The target was a bacterial DUF465 domain-containing protein, or possibly one domain of it. The site comprised its N-terminal tip and the neighbouring helical surfaces, which carry a mix of hydrophobic and charged side chains.

Target sequence: MLHEYRDVIAKLKVEDKYFEKMFEKHNALDEEIAQLEKNMADQFEIEKMKKEKLKLKDQVYSHIMTYKKENNL

The starting antibody Fv: VH: EVKLEESGGGLVQPGGSMKLSCATSGFDFREYVMDWVRQSPEKGLEWVAEIAPPSLDSATYYAESVKGRFTISRDDSKRRVYLQMNTLRAEDTGIYYCTGGDFLTYGFEYWGQGTLVTVSA VL: DVVMTQTPLSLPVSLGNQASISCRSSQSLVDSDGETYLHWYLQKPGQSPKLLIYKVSKQASGVPDRFSGSGSGTDFTLKISRVEAEDLGVYFCSQDSHEPVTFGSGTKLEIK

This is the structural model for those sequences.
């Protein structure tokens, strides 16, 4: 899945602090949501976190495409 | 609740064409990578095709065995994915699953129930 | 293509006992980002596959704690600490570290 983008993602995680933070926050939210769902936590808080995770996902994709364009990839 | 529902399978002769559809709901379809995975008794589970989100220009990828014959597409406004299959062969016979995932797992997080495609004379 | 070899192909087990399923890859599954994209799926009788474990050891949503994954490089194991009737079906490993995605042939878990 997304094999064309694996090397760009790996490079951005090292070279771009904002990309690394977005990627790490997305993954941290995913793990936190999974734990809250297991523990039957507040559904309002879970939905809020899912919306934030979605925003981060869009930002990650956009950053990948910007990087590829700027580097003629 | 997440739901993926494939349709359009059936019996077709070799050399024929068929279009599969996958209706989705309950997740943010526009931001997901969508794949077709097929299953047969002889080959087991086999990846067929992938389409990236529109933010990645909806880029498409195909297994070597289907390249040039199959076309994956998505309609993000309808939350649907399609597989156009042309020049069908007996070895294309199987259950076709619509799947969804993202870069967190790089796995098939969501699966439909599948639609049977039988290619036989 | 990366070949995924599962053993055993059939695993009869008594309810309440532990089950252990092996998966081996023809190449290292450590990707360029240092992660290992080895996944486990369960296909219950009459159902589609479902993601069970991702990235070697991480449980998918709704997966009971009795399922655990381990391994590295080319050798991986799925363990079920106490088999229940709803655990019956075919278990598949899959790799997504190398293009194209490939699957093992499956291990059928059945009651002894």

All structures and binding outcomes here were predicted by computer from a modelled interface, and none was measured. HC and LC mark the antibody's heavy and light chains, numbered sequentially along each, and residues without either prefix belong to the target. Each round was compared with the working design, meaning the best one up to that point.

Round 1 combined HC Tyr106Gly with LC Asp33Ile, and computed binding went up. HC Tyr106 had rested against Met1, Leu2 and Arg6, whereas glycine only grazed Arg6. LC Asp33 had hardly reached Ala10, but isoleucine settled against Arg6, Ile9, Ala10, Lys13 and Phe23, with a backbone hydrogen bond to Lys13. A hydrophobic side chain plausibly suited this patch, where even arginine and lysine offer nonpolar stems, though neither replacement was tested alone. Both entered the working design.

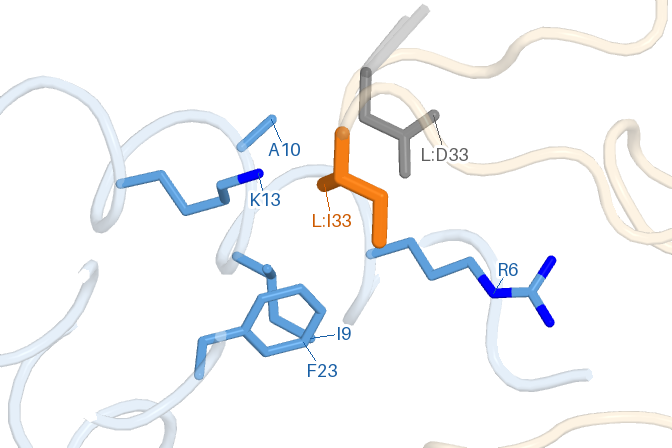
LC Asp33Ile with target Arg6, Ile9, Ala10, Lys13 and Phe23, showing the old side chain in gray, the new one in orange and target residues in blue. Only one of the repeated predictions is pictured each time, with dashes for its possible hydrogen bonds; the text follows the consensus of the predictions, so the two can differ.

Round 2 tried HC Ala52Thr, which gave a large predicted loss. Alanine had fitted against Leu2, while threonine only brushed Leu2 and Tyr5, and HC Glu50 lost its hydrogen bond to the Leu2 backbone. There was probably too little room for a branched side chain, and alanine stayed.

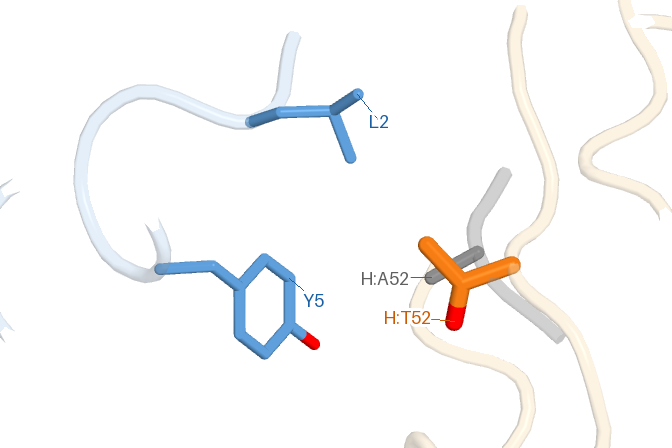
HC Ala52Thr beside target Leu2 and Tyr5.

In round 3, HC Glu50Gly and HC Leu56Glu came out far behind in the prediction. Glycine gave up HC Glu50's contacts with Met1 and Leu2, including the backbone hydrogen bond. HC Leu56 had lain against Tyr5, Tyr61 and Met65; glutamate kept both tyrosines but lost Met65 and sat near the negatively charged Glu4. Either the lost hold on the N-terminus or charge repulsion could have been responsible, and neither replacement was kept.

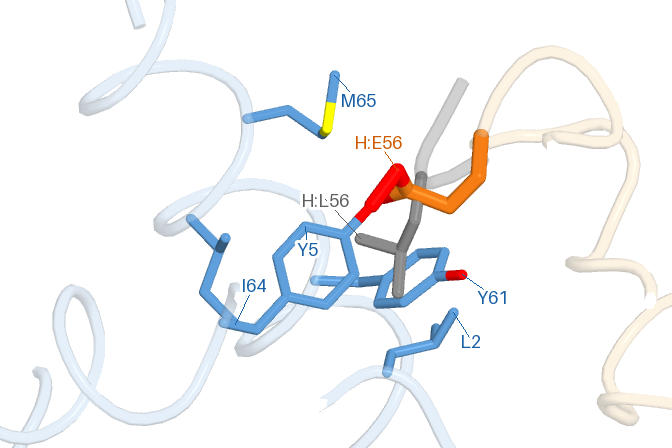
HC Leu56Glu with target Leu2, Tyr5, Tyr61, Ile64 and Met65.

Round 4 introduced HC Thr105Arg, which was predicted to be beneficial. Threonine had only skimmed Asp30 and Lys53, while the longer, positively charged arginine formed a salt bridge with Asp30. That pairing apparently outweighed the nearby like charge of Lys53 and the loss of both the HC Leu104 contact with Lys57 and the LC Tyr54 hydrogen bond to Asp30. The arginine was carried forward.

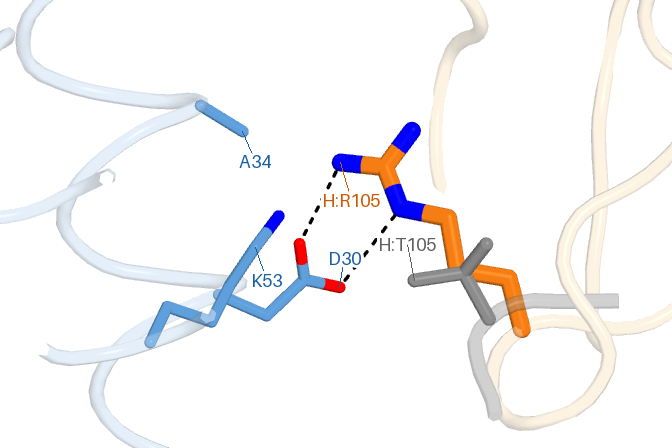
HC Thr105Arg with target Asp30, Ala34 and Lys53.

Round 5 paired HC Leu56Ala with HC Phe103Leu, and computed binding fell sharply. Alanine still touched Tyr5 but no longer reached Tyr61 or Met65. HC Phe103 had been nestled among Met1, Leu2, Tyr5, Arg6, Ile9 and Tyr61, of which leucine retained Leu2, Tyr5 and Tyr61. HC Asp57 also came away from Met65. Shrinking both side chains may have left this largely hydrophobic surface poorly covered, and the pair was dropped.

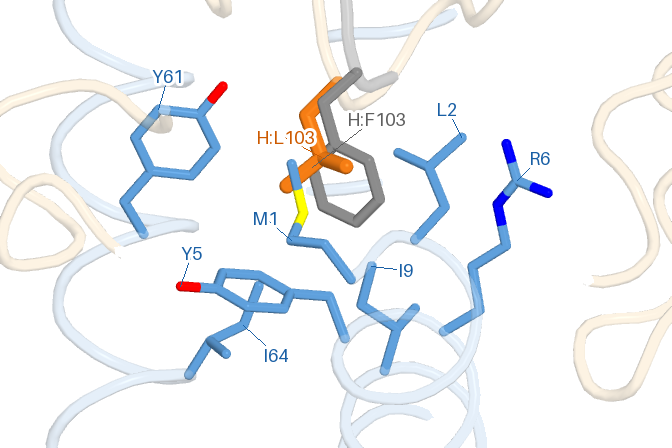
HC Phe103Leu among target Met1, Leu2, Tyr5, Arg6, Ile9, Tyr61 and Ile64.

With HC Leu56Ile alone, the round 6 design was predicted to bind far worse. Isoleucine touched the same Tyr5, Tyr61 and Met65, but the backbone hydrogen bond to Tyr5 disappeared, as did the contacts of HC Asp57 with Met65, HC Ala59 with Tyr5 and LC Asp96 with Met1. Isoleucine branches closer to the backbone than leucine and may have shifted the CDR-H2 loop. The working design was unchanged.

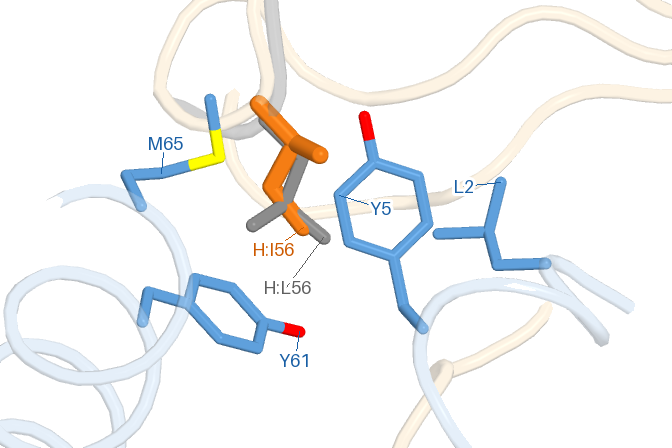
HC Leu56Ile with target Leu2, Tyr5, Tyr61 and Met65.

Round 7, LC Lys58Leu, was predicted to be neutral and was not adopted. A salt bridge from CDR-L2 to the target's Glu31 became a simple contact with the same residue. That charge pair seemingly added little, as can happen when the attraction scarcely repays the cost of shedding water.

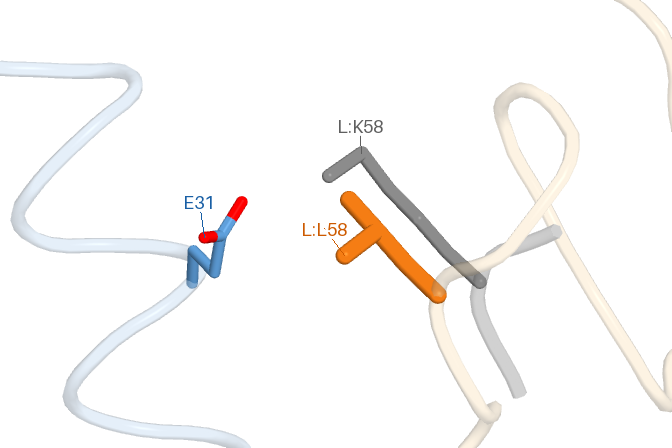
LC Lys58Leu beside target Glu31.

Round 8 made HC Phe108Tyr, and computed binding stayed about level. Either ring lay against Met1, and the added hydroxyl found no hydrogen-bonding partner on the target. Phenylalanine remained.

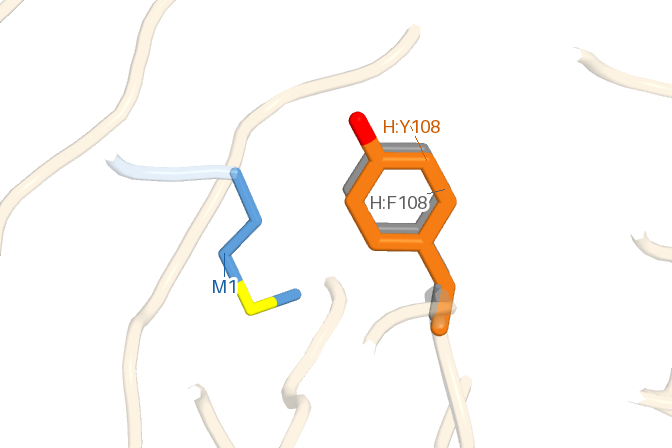
HC Phe108Tyr beside target Met1.

In round 9, HC Arg105Ala and LC Asp96Val were together predicted to be strongly deleterious. Alanine removed the Asp30 salt bridge. In CDR-L3, LC Asp96 had hydrogen-bonded to His3 and the Met1 backbone and formed a salt bridge with Arg6; valine kept only a contact with Met1 and a backbone hydrogen bond to Arg6. Both replacements stripped away polar pairings, so both may have contributed, and neither was retained.

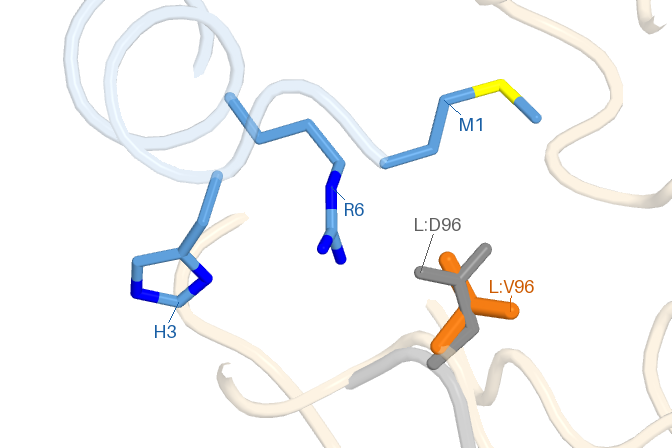
LC Asp96Val with target Met1, His3 and Arg6.

Round 10 combined HC Phe103Leu with LC Tyr37Ala and came out about even in the prediction. Leucine lost Tyr5 and Ile9 but added a backbone hydrogen bond to Arg6, while alanine gave up the tyrosine's contact with Arg6. That arginine traded its salt bridge with LC Asp96 for bridges with LC Asp31 and LC Glu35, which may have compensated. Leucine was therefore tolerable at HC 103 in this setting, although the pair was not carried forward.

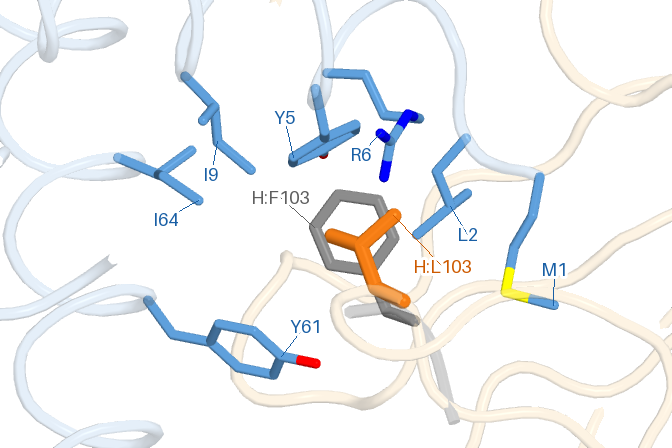
HC Phe103Leu with target Met1, Leu2, Tyr5, Arg6, Ile9, Tyr61 and Ile64.

HC Ser55Ala, in round 11, made no appreciable difference to predicted binding. Both residues sat at the very edge of Tyr61 and Met65, suggesting that the hydroxyl did little there. Serine stayed.

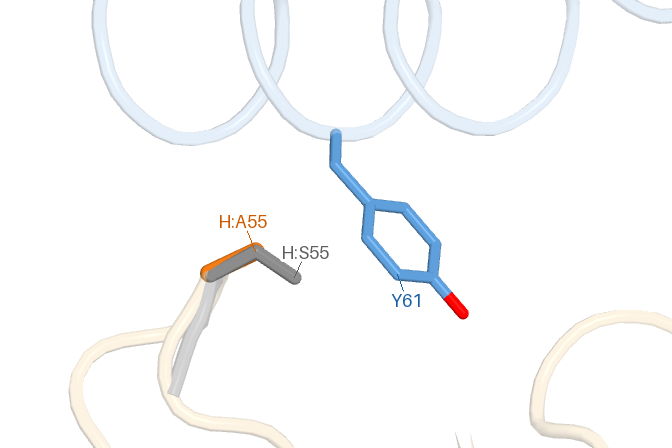
HC Ser55Ala beside target Tyr61.

Round 12 brought in LC Ile33Ser and LC Tyr37Arg, for a large predicted loss. Serine preserved the backbone hydrogen bond to Lys13 but abandoned the patch around Ile9, Ala10 and Phe23. The new arginine reached Leu2 while placing a positive charge near Arg6, and LC Asp96 lost its hydrogen bonds to Met1 and His3. Lost hydrophobic contact and repulsion were both plausible causes, and the pair was set aside.

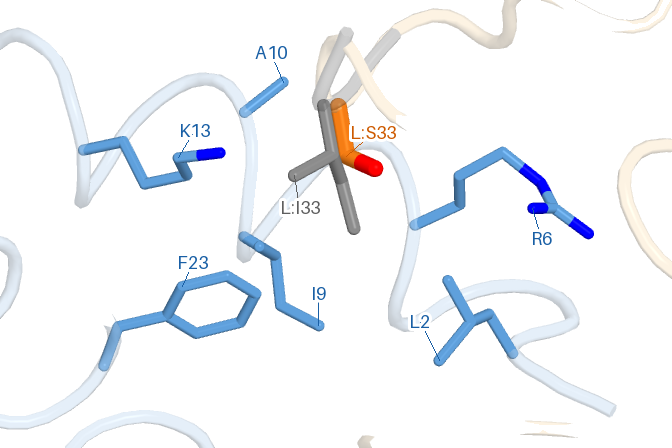
LC Ile33Ser with target Leu2, Arg6, Ile9, Ala10, Lys13 and Phe23.

Round 13 tried HC Phe103Tyr with HC Arg105Lys, and computed binding went down steeply. Tyrosine gained a hydrogen bond to the Leu2 backbone but lost Arg6, while lysine touched Asp30 without forming a salt bridge. HC Asp57 again parted from Met65. A hydroxyl may have been awkward in such nonpolar surroundings, or lysine may have lacked arginine's reach and geometry. Neither replacement was kept.

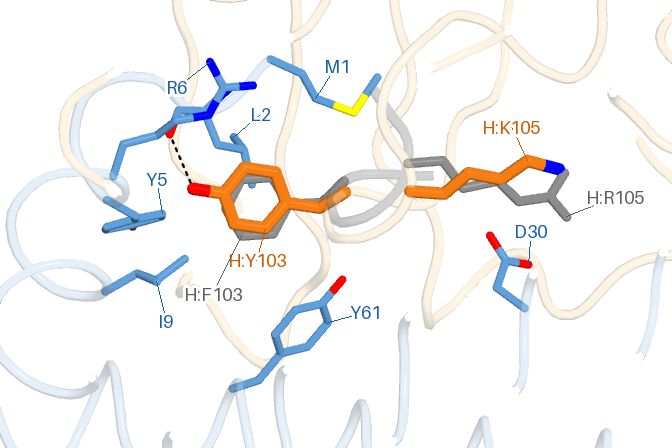
HC Phe103Tyr and HC Arg105Lys with target Met1, Leu2, Tyr5, Arg6, Ile9, Asp30 and Tyr61.

In round 14, HC Val33Pro came out behind in the prediction, so valine remained. Both residues contacted Met1 and Leu2, and the mixed gains and losses elsewhere offered no clear explanation. Proline's rigid backbone may have suited CDR-H1 less well.

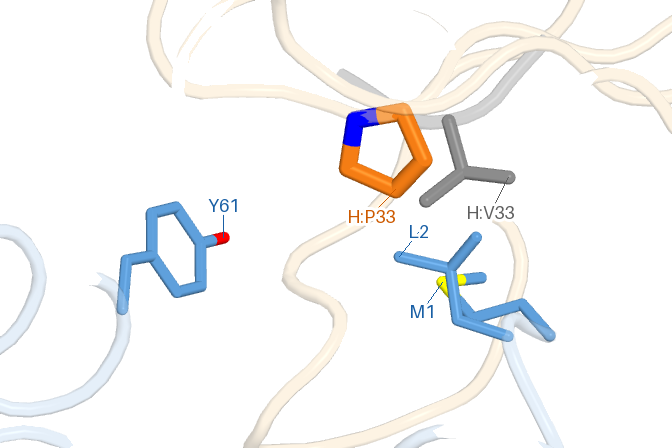
HC Val33Pro with target Met1, Leu2 and Tyr61.

Round 15 paired HC Leu56Gly with HC Leu104Phe and produced a predicted gain. HC Leu104 had touched His26, Val60 and Tyr61, whereas the broader phenyl ring lay against Phe23, His26, Lys57 and Val60. Glycine surrendered the side-chain contacts at HC 56 but kept the backbone hydrogen bond to Tyr5, and HC Pro53 and HC Ser55 closed in on Tyr61. HC Asp57 also stayed on Met65, a contact lost in the designs with glutamate, alanine or isoleucine at HC 56. Loop shape may thus have mattered more than bulk there, though the new ring could also have masked a cost of glycine. Both replacements joined the working design.

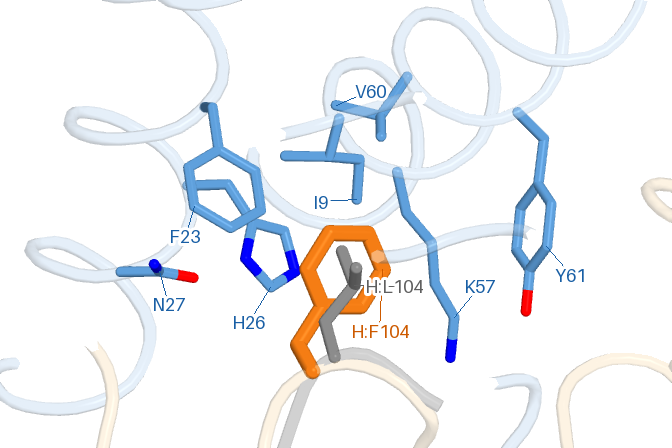
HC Leu104Phe among target Ile9, Phe23, His26, Asn27, Lys57, Val60 and Tyr61.

Round 16 made HC Phe104Gln and LC His98Asn, and the design was predicted to bind worse. Glutamine stayed against Phe23 and His26 and hydrogen-bonded to His26 and Asn27, but lost Lys57 and Val60. At LC 98, both residues only grazed His3. The new hydrogen bonds apparently did not make up for the ring's nonpolar contact, and the pair was dropped.

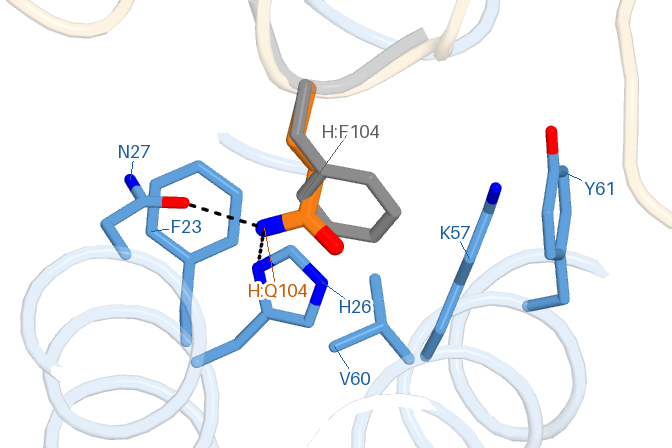
HC Phe104Gln with target Phe23, His26, Asn27, Lys57, Val60 and Tyr61.

Round 17 combined HC Phe104Gln with LC His98Ser, which was likewise predicted to be deleterious. Glutamine made the same contacts as before, and serine remained marginal to His3. The repeated result pointed to the glutamine, although both rounds also removed LC His98. The working design stood.

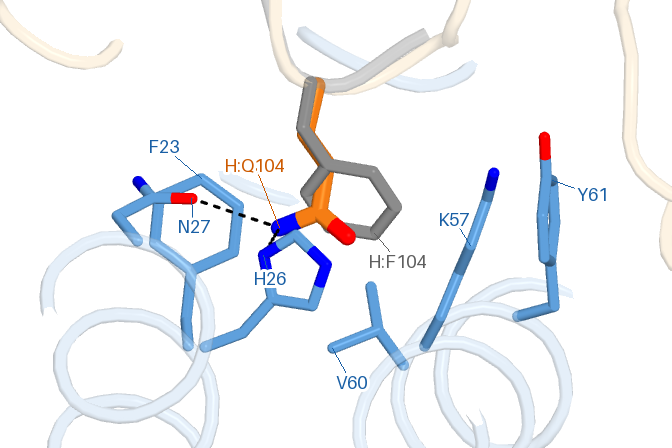
HC Phe104Gln beside target Phe23, His26, Asn27, Lys57, Val60 and Tyr61.

Round 18 tried LC Val101Trp, which came out far behind in the prediction. Valine had scarcely reached Met1 and His3, and tryptophan pressed against both. However, HC Val33 and HC Glu50 lost Leu2, with the glutamate hydrogen-bonding to His3 instead. The bulky ring probably displaced the target's N-terminus, and it was not kept.

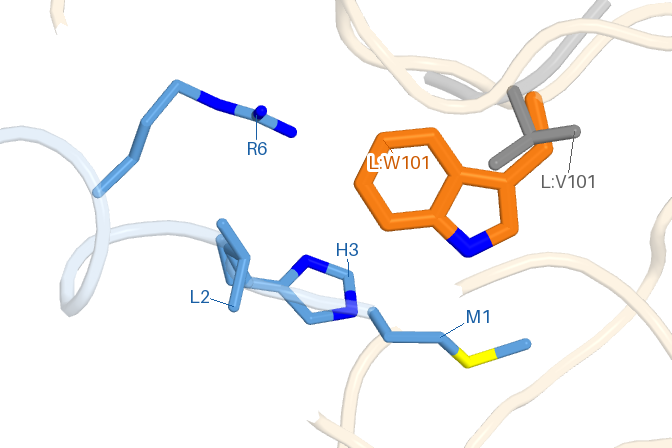
LC Val101Trp with target Met1, Leu2, His3 and Arg6.

The best design overall was the one from round 15, predicted to bind far better than the start and with a confidently modelled interface. It carried HC Leu56Gly, HC Leu104Phe, HC Thr105Arg, HC Tyr106Gly and LC Asp33Ile.

Its sequence: VH: EVKLEESGGGLVQPGGSMKLSCATSGFDFREYVMDWVRQSPEKGLEWVAEIAPPSGDSATYYAESVKGRFTISRDDSKRRVYLQMNTLRAEDTGIYYCTGGDFFRGGFEYWGQGTLVTVSA VL: DVVMTQTPLSLPVSLGNQASISCRSSQSLVDSIGETYLHWYLQKPGQSPKLLIYKVSKQASGVPDRFSGSGSGTDFTLKISRVEAEDLGVYFCSQDSHEPVTFGSGTKLEIK

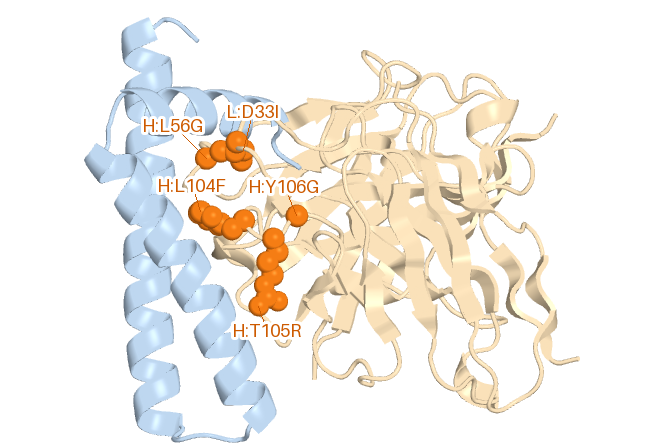
The whole final complex, with the target in pale blue, the binder in pale orange and side chains that differ from the start as orange spheres.

Taken together, the predictions favored hydrophobic side chains on the target's helices: phenylalanine at HC 103 among Leu2, Tyr5, Ile9 and Tyr61, another at HC 104 against Phe23, His26 and Val60, and isoleucine at LC 33 over Ile9 and Ala10. Around these they favored matched polar partners, with HC Arg105 on Asp30, LC Asp96 on Met1, His3 and Arg6, and HC Glu50 on the Leu2 backbone. Much of that evidence came from paired replacements, with the arginine the only gain isolated on its own. Compact residues were preferred around the target's N-terminus, namely HC Ala52 and LC Val101, along with a CDR-H2 loop that kept its backbone bond to Tyr5 and its contact with Met65.

The predictions were largely indifferent to the replacements tried at HC 55, HC 108 and LC 58. They went against extra bulk beside Met1 and Leu2, proline at HC 33 and isoleucine at HC 56. They also disfavored designs that placed a like charge near Glu4 or Arg6, or that put polar side chains on the hydrophobic patches, even when these made new hydrogen bonds.